# Mutations at the interface of an antibody Fv and a single-stranded DNA-binding protein

This site on a Bacteroidales single-stranded DNA-binding protein poses a problem of mixed chemistry. Its strands expose aromatic and aliphatic side chains beside basic ones, while its loops offer both charges and backbone polar groups. An antibody must cover the nonpolar surface while compensating the polar groups it takes out of water. All structures and binding effects here come from computation, not experiment.

Target sequence: MKAMNNFTISGFVVNDAKVKNFEKASVARFGLSFRTTEKKGDQKVKKSSILDMETWIKKDDTATIDMLKKGTLIKVEGFFKADSYTKDGKEVHKTVFAVTKIEIIETKAPKVA

Starting Fv: VH: QVQLQESGPGLVKPSETLSLTCTVSGFSVSDYLLHWVRQAPGKGLEWLGVIYGDVGDHYNTPFTSRLTISVDTSKNQFSLKLSSVTAADTAVYYCARTQRYYFSHWGQGTLVTVSS VL: EIVLTQSPDFQSVTPKEKVTITCRASQSVGSYLHWYQQKPDQSPKLLIKHASTLNSGIPSRFSGSGSGTDFTLTINSLEAEDAATYYCQQSYSSPRTFGQGTKLEIK

A model of the two together, with the target as the first chain:
Amino acid sequence: MKAMNNFTISGFVVNDAKVKNFEKASVARFGLSFRTTEKKGDQKVKKSSILDMETWIKKDDTATIDMLKKGTLIKVEGFFKADSYTKDGKEVHKTVFAVTKIEIIETKAPKVA
Amino acid sequence: QVQLQESGPGLVKPSETLSLTCTVSGFSVSDYLLHWVRQAPGKGLEWLGVIYGDVGDHYNTPFTSRLTISVDTSKNQFSLKLSSVTAADTAVYYCARTQRYYFSHWGQGTLVTVSS
Amino acid sequence: EIVLTQSPDFQSVTPKEKVTITCRASQSVGSYLHWYQQKPDQSPKLLIKHASTLNSGIPSRFSGSGSGTDFTLTINSLEAEDAATYYCQQSYSSPRTFGQGTKLEIK
Repeated sequence: MKAMNNFTISGFVVNDAKVKNFEKASVARFGLSFRTTEKKGDQKVKKSSILDMETWIKKDDTATIDMLKKGTLIKVEGFFKADSYTKDGKEVHKTVFAVTKIEIIETKAPKVA
Repeated sequence: QVQLQESGPGLVKPSETLSLTCTVSGFSVSDYLLHWVRQAPGKGLEWLGVIYGDVGDHYNTPFTSRLTISVDTSKNQFSLKLSSVTAADTAVYYCARTQRYYFSHWGQGTLVTVSS
Repeated sequence: EIVLTQSPDFQSVTPKEKVTITCRASQSVGSYLHWYQQKPDQSPKLLIKHASTLNSGIPSRFSGSGSGTDFTLTINSLEAEDAATYYCQQSYSSPRTFGQGTKLEIK
């Protein structure tokens, strides 16, 4: 039985991914703008929200960075993780949306004649 | 046959909200990237924003605080609301469609004048 | 944002002559550059997609070339009906941007 910790979400990249380099890999961080439908009384209200995402990549993975340009419509899959770090002497806890698969969305797929 | 048609008031007072509707036919409003583009009189084209069904929206930076694009699937329409308008918002407004990259289909355009 | 600069802004041209319009991007857009024709009181019409691919129904006298930052639209034998304003547009990065336009008139 596989562990159950997965998300699948689609939306627009809100800013070009910011890349931070480490010894053996890089992390690309980006925001994803997506819509949800929320019930308010008898009405459905659609809202746009932003989730901060990260993906670990090889240091020279320009193909993935190019997919994470502002305004790109993508589908991402990944898992959640809990993370912590120190800022101004205080420990900060956050939920990390760790992206493992990125796919550019094509609207109305082209047909091959 | 693919068609897009803008409609709405041609005159809007300063500080009020500009509202336009694009009625589409020949395709579902949810199947394509749908855009608003405007052209001030005698000037070039300016992209305002895009919506893709229930998936997401994305706006040109100067408009993020006052522009909303919405979809009404039941009427096969999408709309623009631009708040706090000034004379600088006077333009011909186009709705347009892309599959991904280029604007393949355009509405006829509608002139909106912002004047007291 | 990526600025597209067209040259010339305006050109008066003789029928059957070759016309060249350029578009320069402030940074590379790869092949994600497209050309439109706009006649007075009409909406834009797609001519060339992806720098060099002729859109369906567009006369073969139109052609496009270039990649990266420098692009050219060519009309190889101008016809009277080609009098219009021409725009380039990039779709590499948000916001989608257009050149300032090139107006062609017939002498």

Numbering is sequential along each chain and follows no antibody scheme. Antibody residues are marked VH or VL, and unmarked residues belong to the target. Each mutant is built on and compared with the current lead, initially the starting Fv, and its mutations are carried forward only if it is superior.

## 1. VH Y32→T and VH D57→E

Together, VH Y32→T and VH D57→E are predicted to stabilize the complex, and the mutant becomes the current lead. In CDR-H1, tyrosine packing against K108 gives way to a threonine hydrogen bond with T107. In CDR-H2, the longer acid preserves the R35 salt bridge and S48 hydrogen bond. VH R97 also gains contacts with K108 and P110, though VH Q99 loses some nearby. Neither mutation can be credited alone.

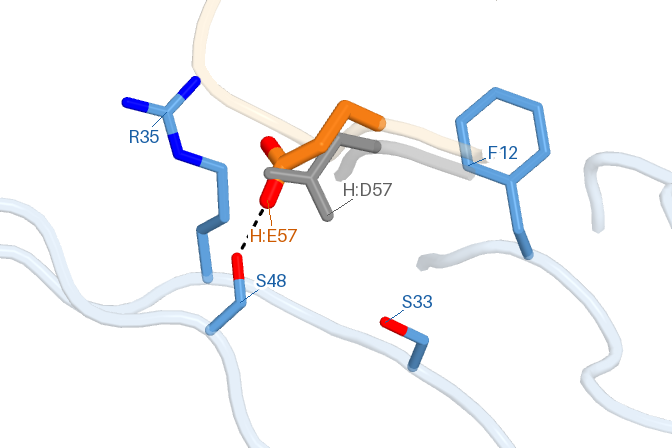
VH D57→E near R35 and S48, with the old side chain gray, the new one orange and target residues blue. The close-ups each come from a single predicted structure, whose polar contacts are dashed; the text follows the consensus of the predictions, so the two can differ.

## 2. VH R97→G

VH R97→G is predicted to be deleterious. This CDR-H3 arginine hydrogen-bonds to the K108 backbone and rests against P110, whereas glycine makes no lasting contact. VH D31 also loses its hold on K108, suggesting that the arginine helps position this target loop.

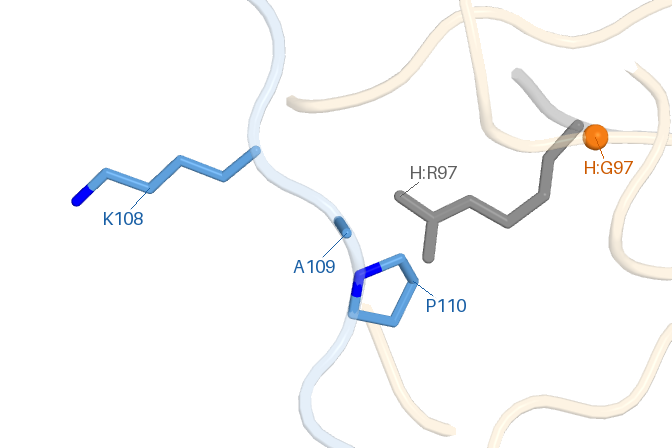
VH R97→G beside K108, A109 and P110.

## 3. VH Y52→T and VH T98→I

The mutant carrying VH Y52→T and VH T98→I is predicted to bind much more weakly. It cannot be placed reliably on the target. In the current lead, the CDR-H2 tyrosine contacts F12, L73, I105 and T107, while VH T98 in CDR-H3 only grazes T107. Loss of the ring's broad nonpolar surface is a plausible cause, but is not tested separately.

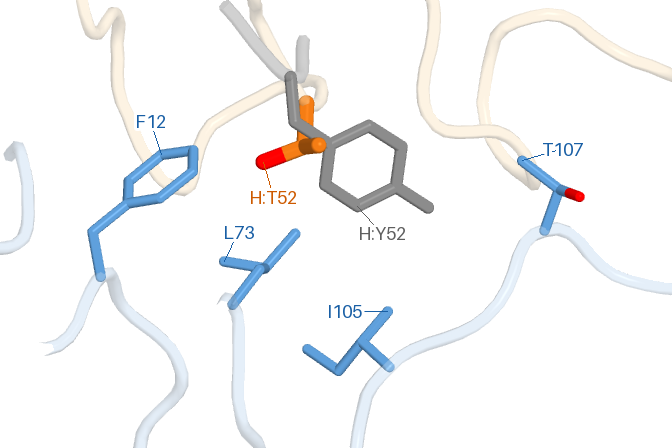
VH Y52→T among F12, L73, I105 and T107.

## 4. VH L33→T and VH V55→L

Combining VH L33→T with VH V55→L is predicted to destabilize the complex severely. No dependable binding mode emerges. VH L33 normally lies against F12, and VH V55 contacts S10 while its backbone pairs with that of R35. Threonine may cover F12 poorly, or the larger leucine may crowd S10.

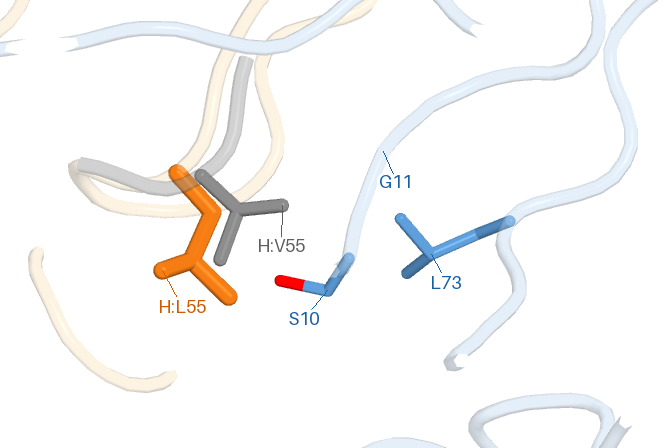
VH V55→L, overlaid on the current lead's pose, near S10, G11 and L73.

## 5. VH T32→Y and VH G56→L

With VH T32→Y and VH G56→L, the mutant is far inferior by the score. Its placement is uncertain. The reversion removes the threonine that hydrogen-bonds to T107, and leucine adds bulk where the CDR-H2 glycine skims F12 and R35. Since the starting Fv accommodates VH Y32, crowding by the leucine is a reasonable suspicion.

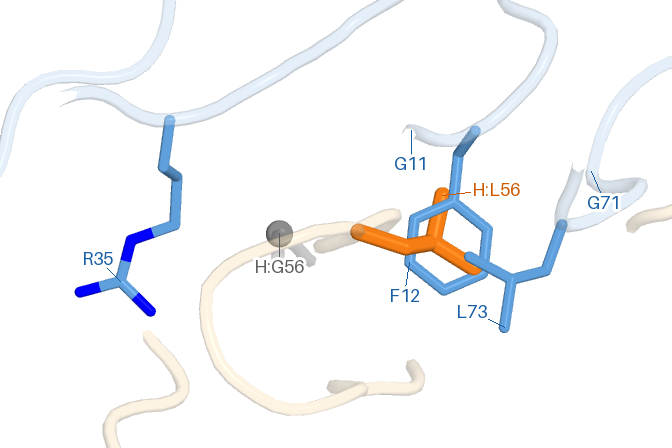
VH G56→L, overlaid on the current lead's pose, near F12, R35 and L73.

## 6. VL S94→I

VL S94→I is predicted to be strongly deleterious. The CDR-L3 serine sits against K70, and their backbones share a hydrogen bond. With isoleucine, no well-defined complex is obtained, perhaps because a bulky, branched side chain prevents so close an approach.

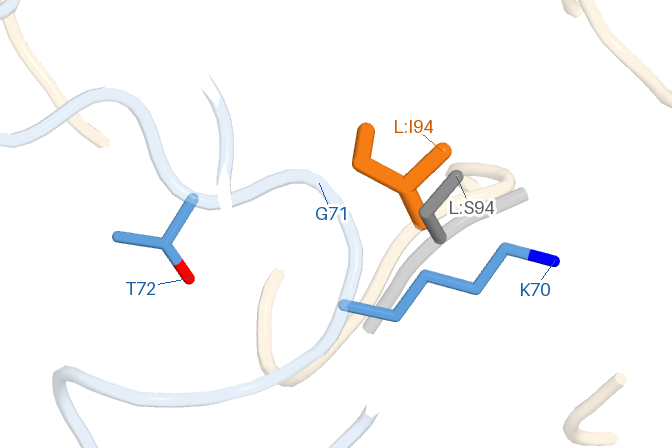
VL S94→I beside K70, G71 and T72.

## 7. VH G56→S and VH Q99→Y

Much weaker binding is predicted for VH G56→S with VH Q99→Y. The mutant's orientation is unresolved. In the current lead, VH Q99 in CDR-H3 hydrogen-bonds to T107 through both backbone and side chain and lies along K108 and A109. Tyrosine may not reproduce that geometry, and serine may restrict CDR-H2 near F12 and R35.

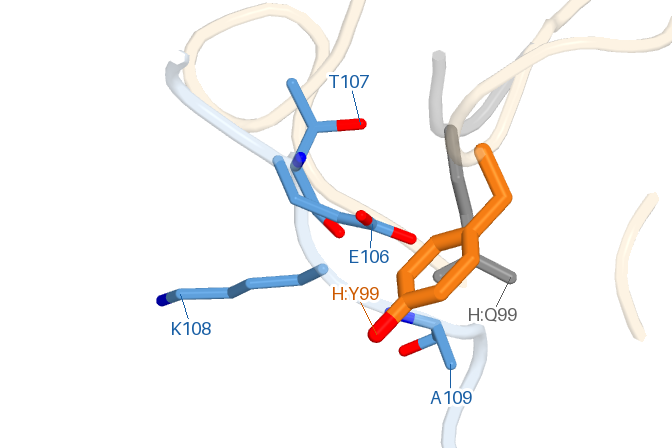
VH Q99→Y, overlaid on the current lead's pose, near T107, K108 and A109.

## 8. VH L33→Q

On its own, VH L33→Q is predicted to destabilize the complex greatly. A polar amide replaces the CDR-H1 leucine that meets the F12 ring, and no reliable pose remains. This position appears to need a nonpolar side chain.

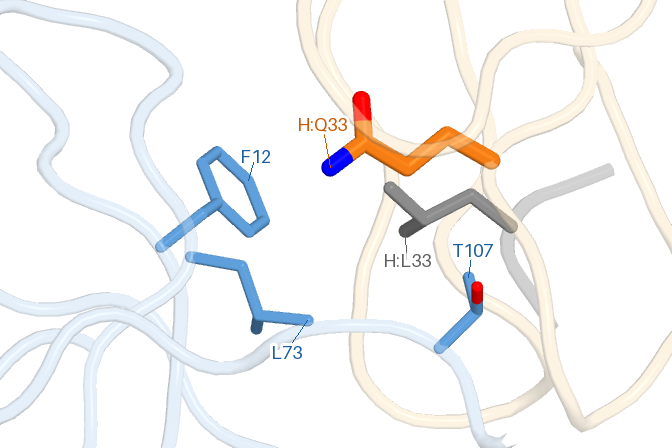
VH L33→Q near F12, L73 and T107.

## 9. VH D54→Y

The VH D54→Y mutant is far inferior by the score. The CDR-H2 aspartate forms a salt bridge with K46, which a neutral ring cannot replace. Lost charge, added bulk or both may explain why the mutant has no settled position on the target.

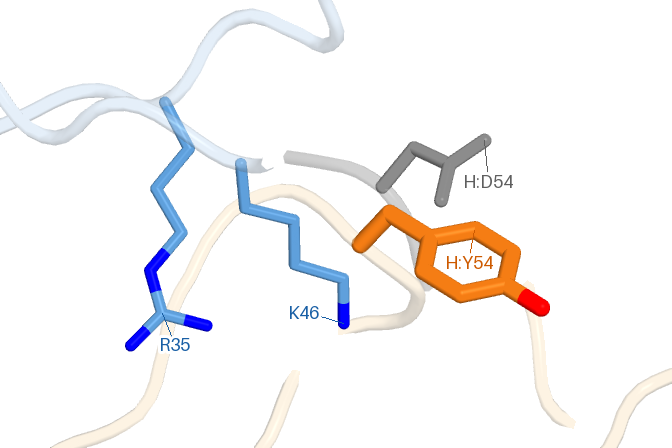
VH D54→Y near R35 and K46.

## 10. VH R100→E

The charge reversal VH R100→E is predicted to weaken binding sharply. The CDR-H3 arginine lies against I104 and E106 and forms a salt bridge with the latter. Glutamate would put like charges together, although repulsion remains an inference because the mutant's geometry is uncertain.

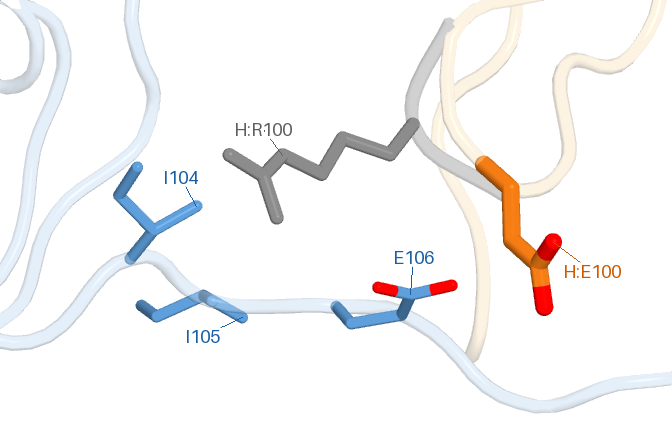
VH R100→E, overlaid on the current lead's pose, near I104, I105 and E106.

## 11. VH Y52→D and VL Y92→R

Pairing VH Y52→D with VL Y92→R is predicted to be highly deleterious. No credible arrangement is found. Aspartate would bring charge to the nonpolar patch of F12, L73 and I105. Arginine replaces a CDR-L3 ring that hydrogen-bonds to D66 and leans on K69, and might repel that lysine. Either mutation could be responsible.

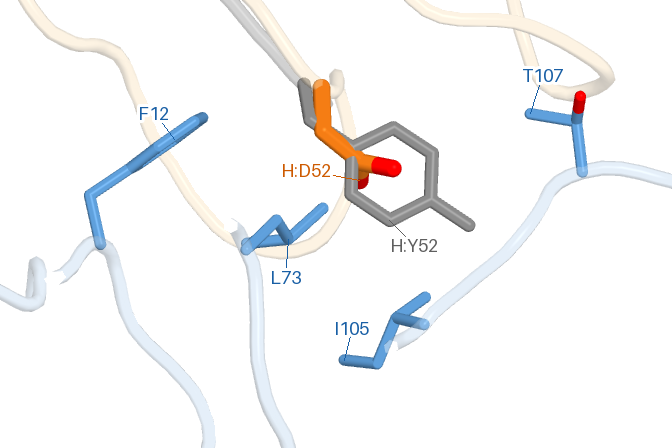
VH Y52→D among F12, L73, I105 and T107.

## 12. VH H58→F and VH Q99→Y

The mutant with VH H58→F and VH Q99→Y is predicted to bind more weakly. In CDR-H2, phenylalanine retains histidine's contacts with F12, K70 and G71. The new tyrosine lies along K108, A109 and P110 but lacks glutamine's hydrogen bonds to T107, and both VH L33 and VH Y52 lose contact with F12. These losses probably outweigh the added packing.

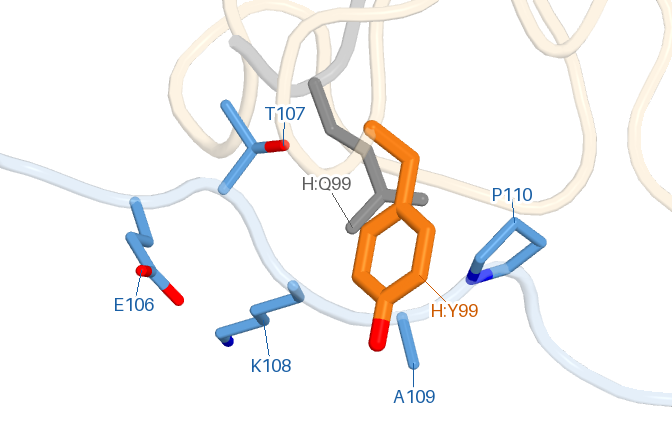
VH Q99→Y alongside the target segment from E106 to P110.

## 13. VH G56→I and VH Q99→T

VH G56→I with VH Q99→T is predicted to destabilize the complex severely. The binding mode is undefined. Threonine may be too short to reach the T107 backbone as glutamine does, and isoleucine may crowd F12 and R35. Serine, leucine and isoleucine at VH 56 all accompany large predicted losses, though always with a second mutation.

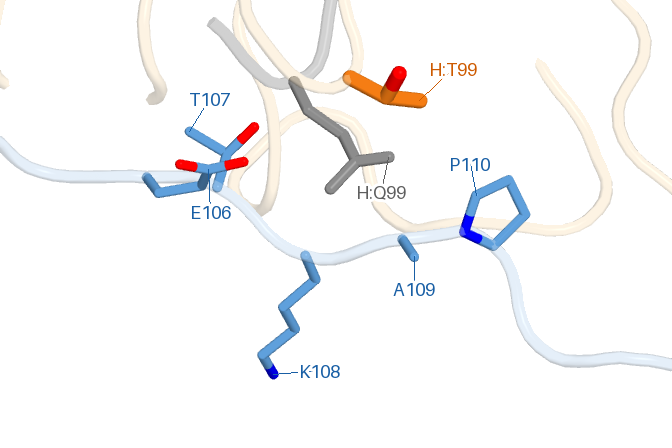
VH Q99→T, overlaid on the current lead's pose, near T107, K108 and A109.

## 14. VH E57→Q

VH E57→Q yields a mutant that is far inferior by the score. Glutamate pairs with R35 and hydrogen-bonds to S48, whereas the glutamine mutant cannot be positioned with confidence. Because the side chains are nearly the same size, the negative charge is probably what matters.

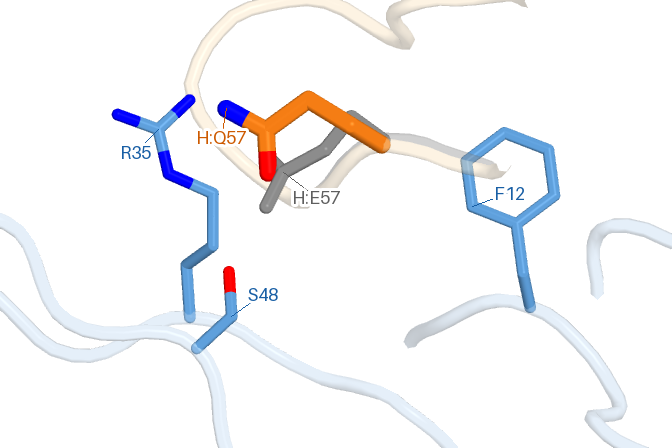
VH E57→Q, overlaid on the current lead's pose, near F12, R35 and S48.

## 15. VH Y101→K

VH Y101→K is predicted to be beneficial and joins the current lead. The CDR-H3 tyrosine has no persistent target contact and lysine only brushes T72, so direct contacts do not explain the gain. Elsewhere, VH D54 gains a salt bridge to R35 and the VH L33 backbone bonds to T107, while VH T32 trades its T107 hydrogen bond for packing. VH Y52 releases T107 and VH G53 releases R35, so the effect may be a broader resettling.

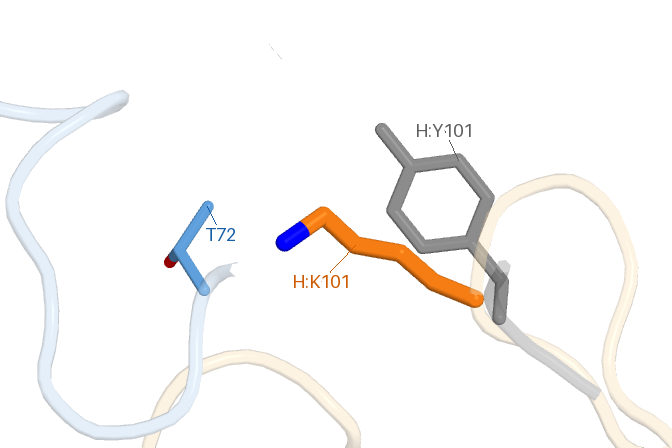
VH Y101→K near T72.

## 16. VH D31→M and VL S93→N

With VH D31→M and VL S93→N, the Fv is predicted to bind far more weakly. The CDR-H1 aspartate contacts K108 and pairs with its backbone, but methionine merely grazes T107. The CDR-L3 mutation exchanges faint contacts with D16 and K70 for one with K69. The VH D54 bridge to R35 and packing against T107 and P110 also disappear, suggesting a disturbance well beyond either position.

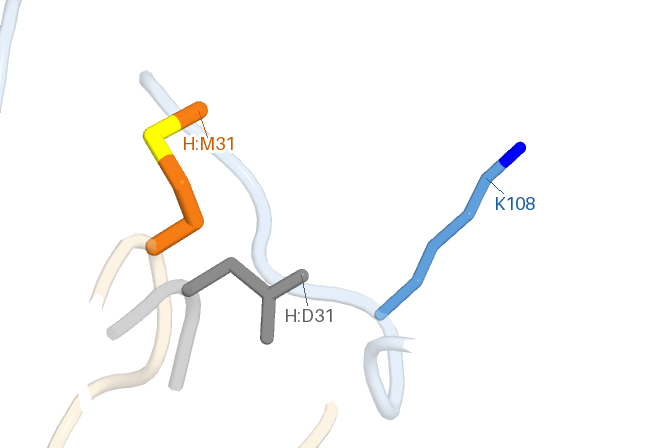
VH D31→M beside K108.

## 17. VH H58→F and VL S94→A

The combination of VH H58→F and VL S94→A is predicted to bind more tightly and becomes the current lead. Phenylalanine keeps the contacts with F12, K70 and G71 and adds nonpolar V14. Alanine preserves the packing and backbone bond with K70, suggesting that small size matters more than serine's hydroxyl. Neighboring VL S93 gains a hydrogen bond to D16. VH H58→F also occurs in the inferior mutant 12, and neither mutation is isolated.

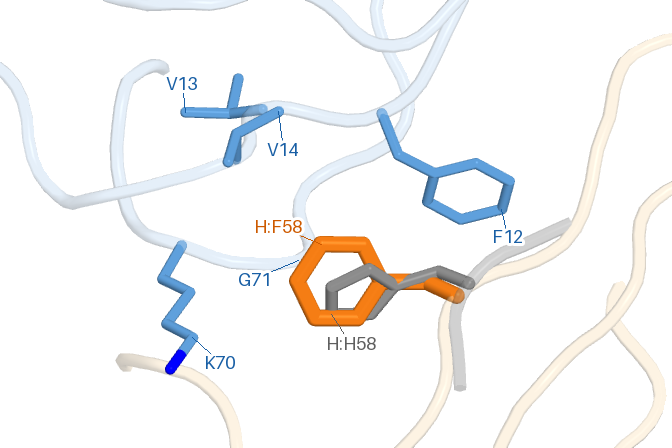
VH H58→F among F12, V14, K70 and G71.

## 18. VH T32→Y and VL S93→D

VH T32→Y with VL S93→D is predicted to be strongly deleterious. Tyrosine gives up threonine's packing against T107 and scarcely reaches K108 and A109. Aspartate bonds to the K70 backbone but replaces the D16 hydrogen bond with a close approach of like charges. Backbone bonds from VH L33 and VH T98 to T107, and from VH R100 to E106, are also lost. Both repulsion and loop displacement may contribute.

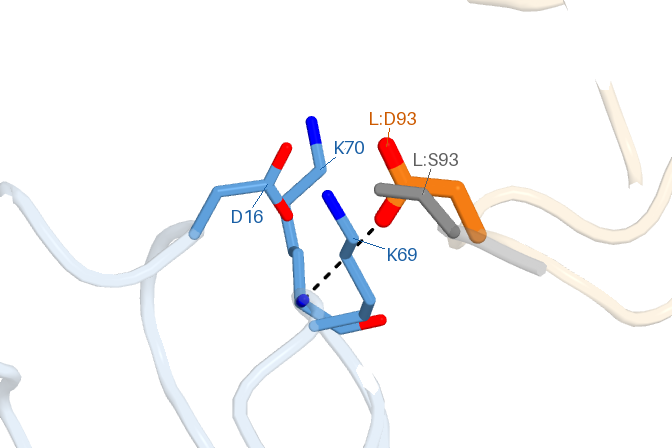
VL S93→D near D16, K69 and K70.

## The resulting design

Mutant 17 is the best overall, far superior to the starting Fv by the score and with a confidently predicted interface. It carries VH Y32→T, VH D57→E, VH H58→F, VH Y101→K and VL S94→A.

Final Fv: VH: QVQLQESGPGLVKPSETLSLTCTVSGFSVSDTLLHWVRQAPGKGLEWLGVIYGDVGEFYNTPFTSRLTISVDTSKNQFSLKLSSVTAADTAVYYCARTQRKYFSHWGQGTLVTVSS VL: EIVLTQSPDFQSVTPKEKVTITCRASQSVGSYLHWYQQKPDQSPKLLIKHASTLNSGIPSRFSGSGSGTDFTLTINSLEAEDAATYYCQQSYSAPRTFGQGTKLEIK

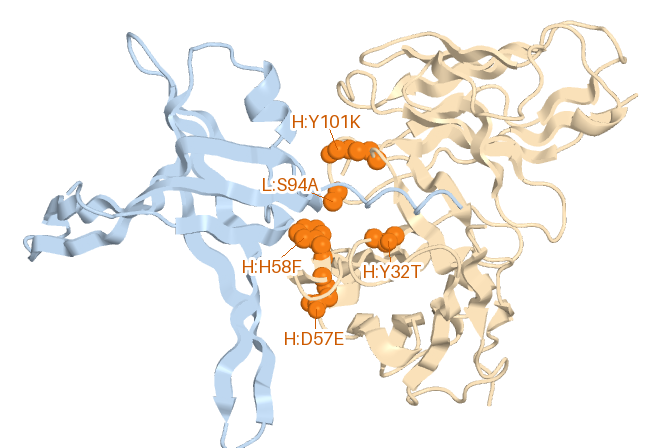
The whole final complex, with the target pale blue, the Fv pale orange and side chains that differ from the start as orange spheres.

## What the target wants from a binder

The predictions favor nonpolar cover for F12, V14, L73 and I105, supplied by aliphatic VH L33 and VH V50 and aromatic VH Y52 and VH F58. Beside this patch, they favor acids at VH 54 and VH 57 to meet R35 and K46.

The target's loops are held largely through backbone hydrogen bonds. VH D31, VH L33, VH T98 and VH R100 engage E106 to K108, with compact VH T32 against T107. Arginine is preferred to the alternatives tried at VH 97 and VH 100, and lysine to tyrosine at VH 101, although the final contacts do not fully explain these preferences. In CDR-L3, the favored arrangement has a small residue at VL 94 against K70, a neutral hydrogen-bonding serine at VL 93 near D16, and VL Y92 against D66 and K69.

The predictions argue against a polar side chain at VH 33, removal of the CDR-H2 acids, an acid facing E106 and bulk at VL 94. With less certainty, because the evidence comes from paired mutations, they also disfavor an acid facing D16, tyrosine at VH 32, and replacement of VH D31, VH Y52, VH G56 or VH Q99.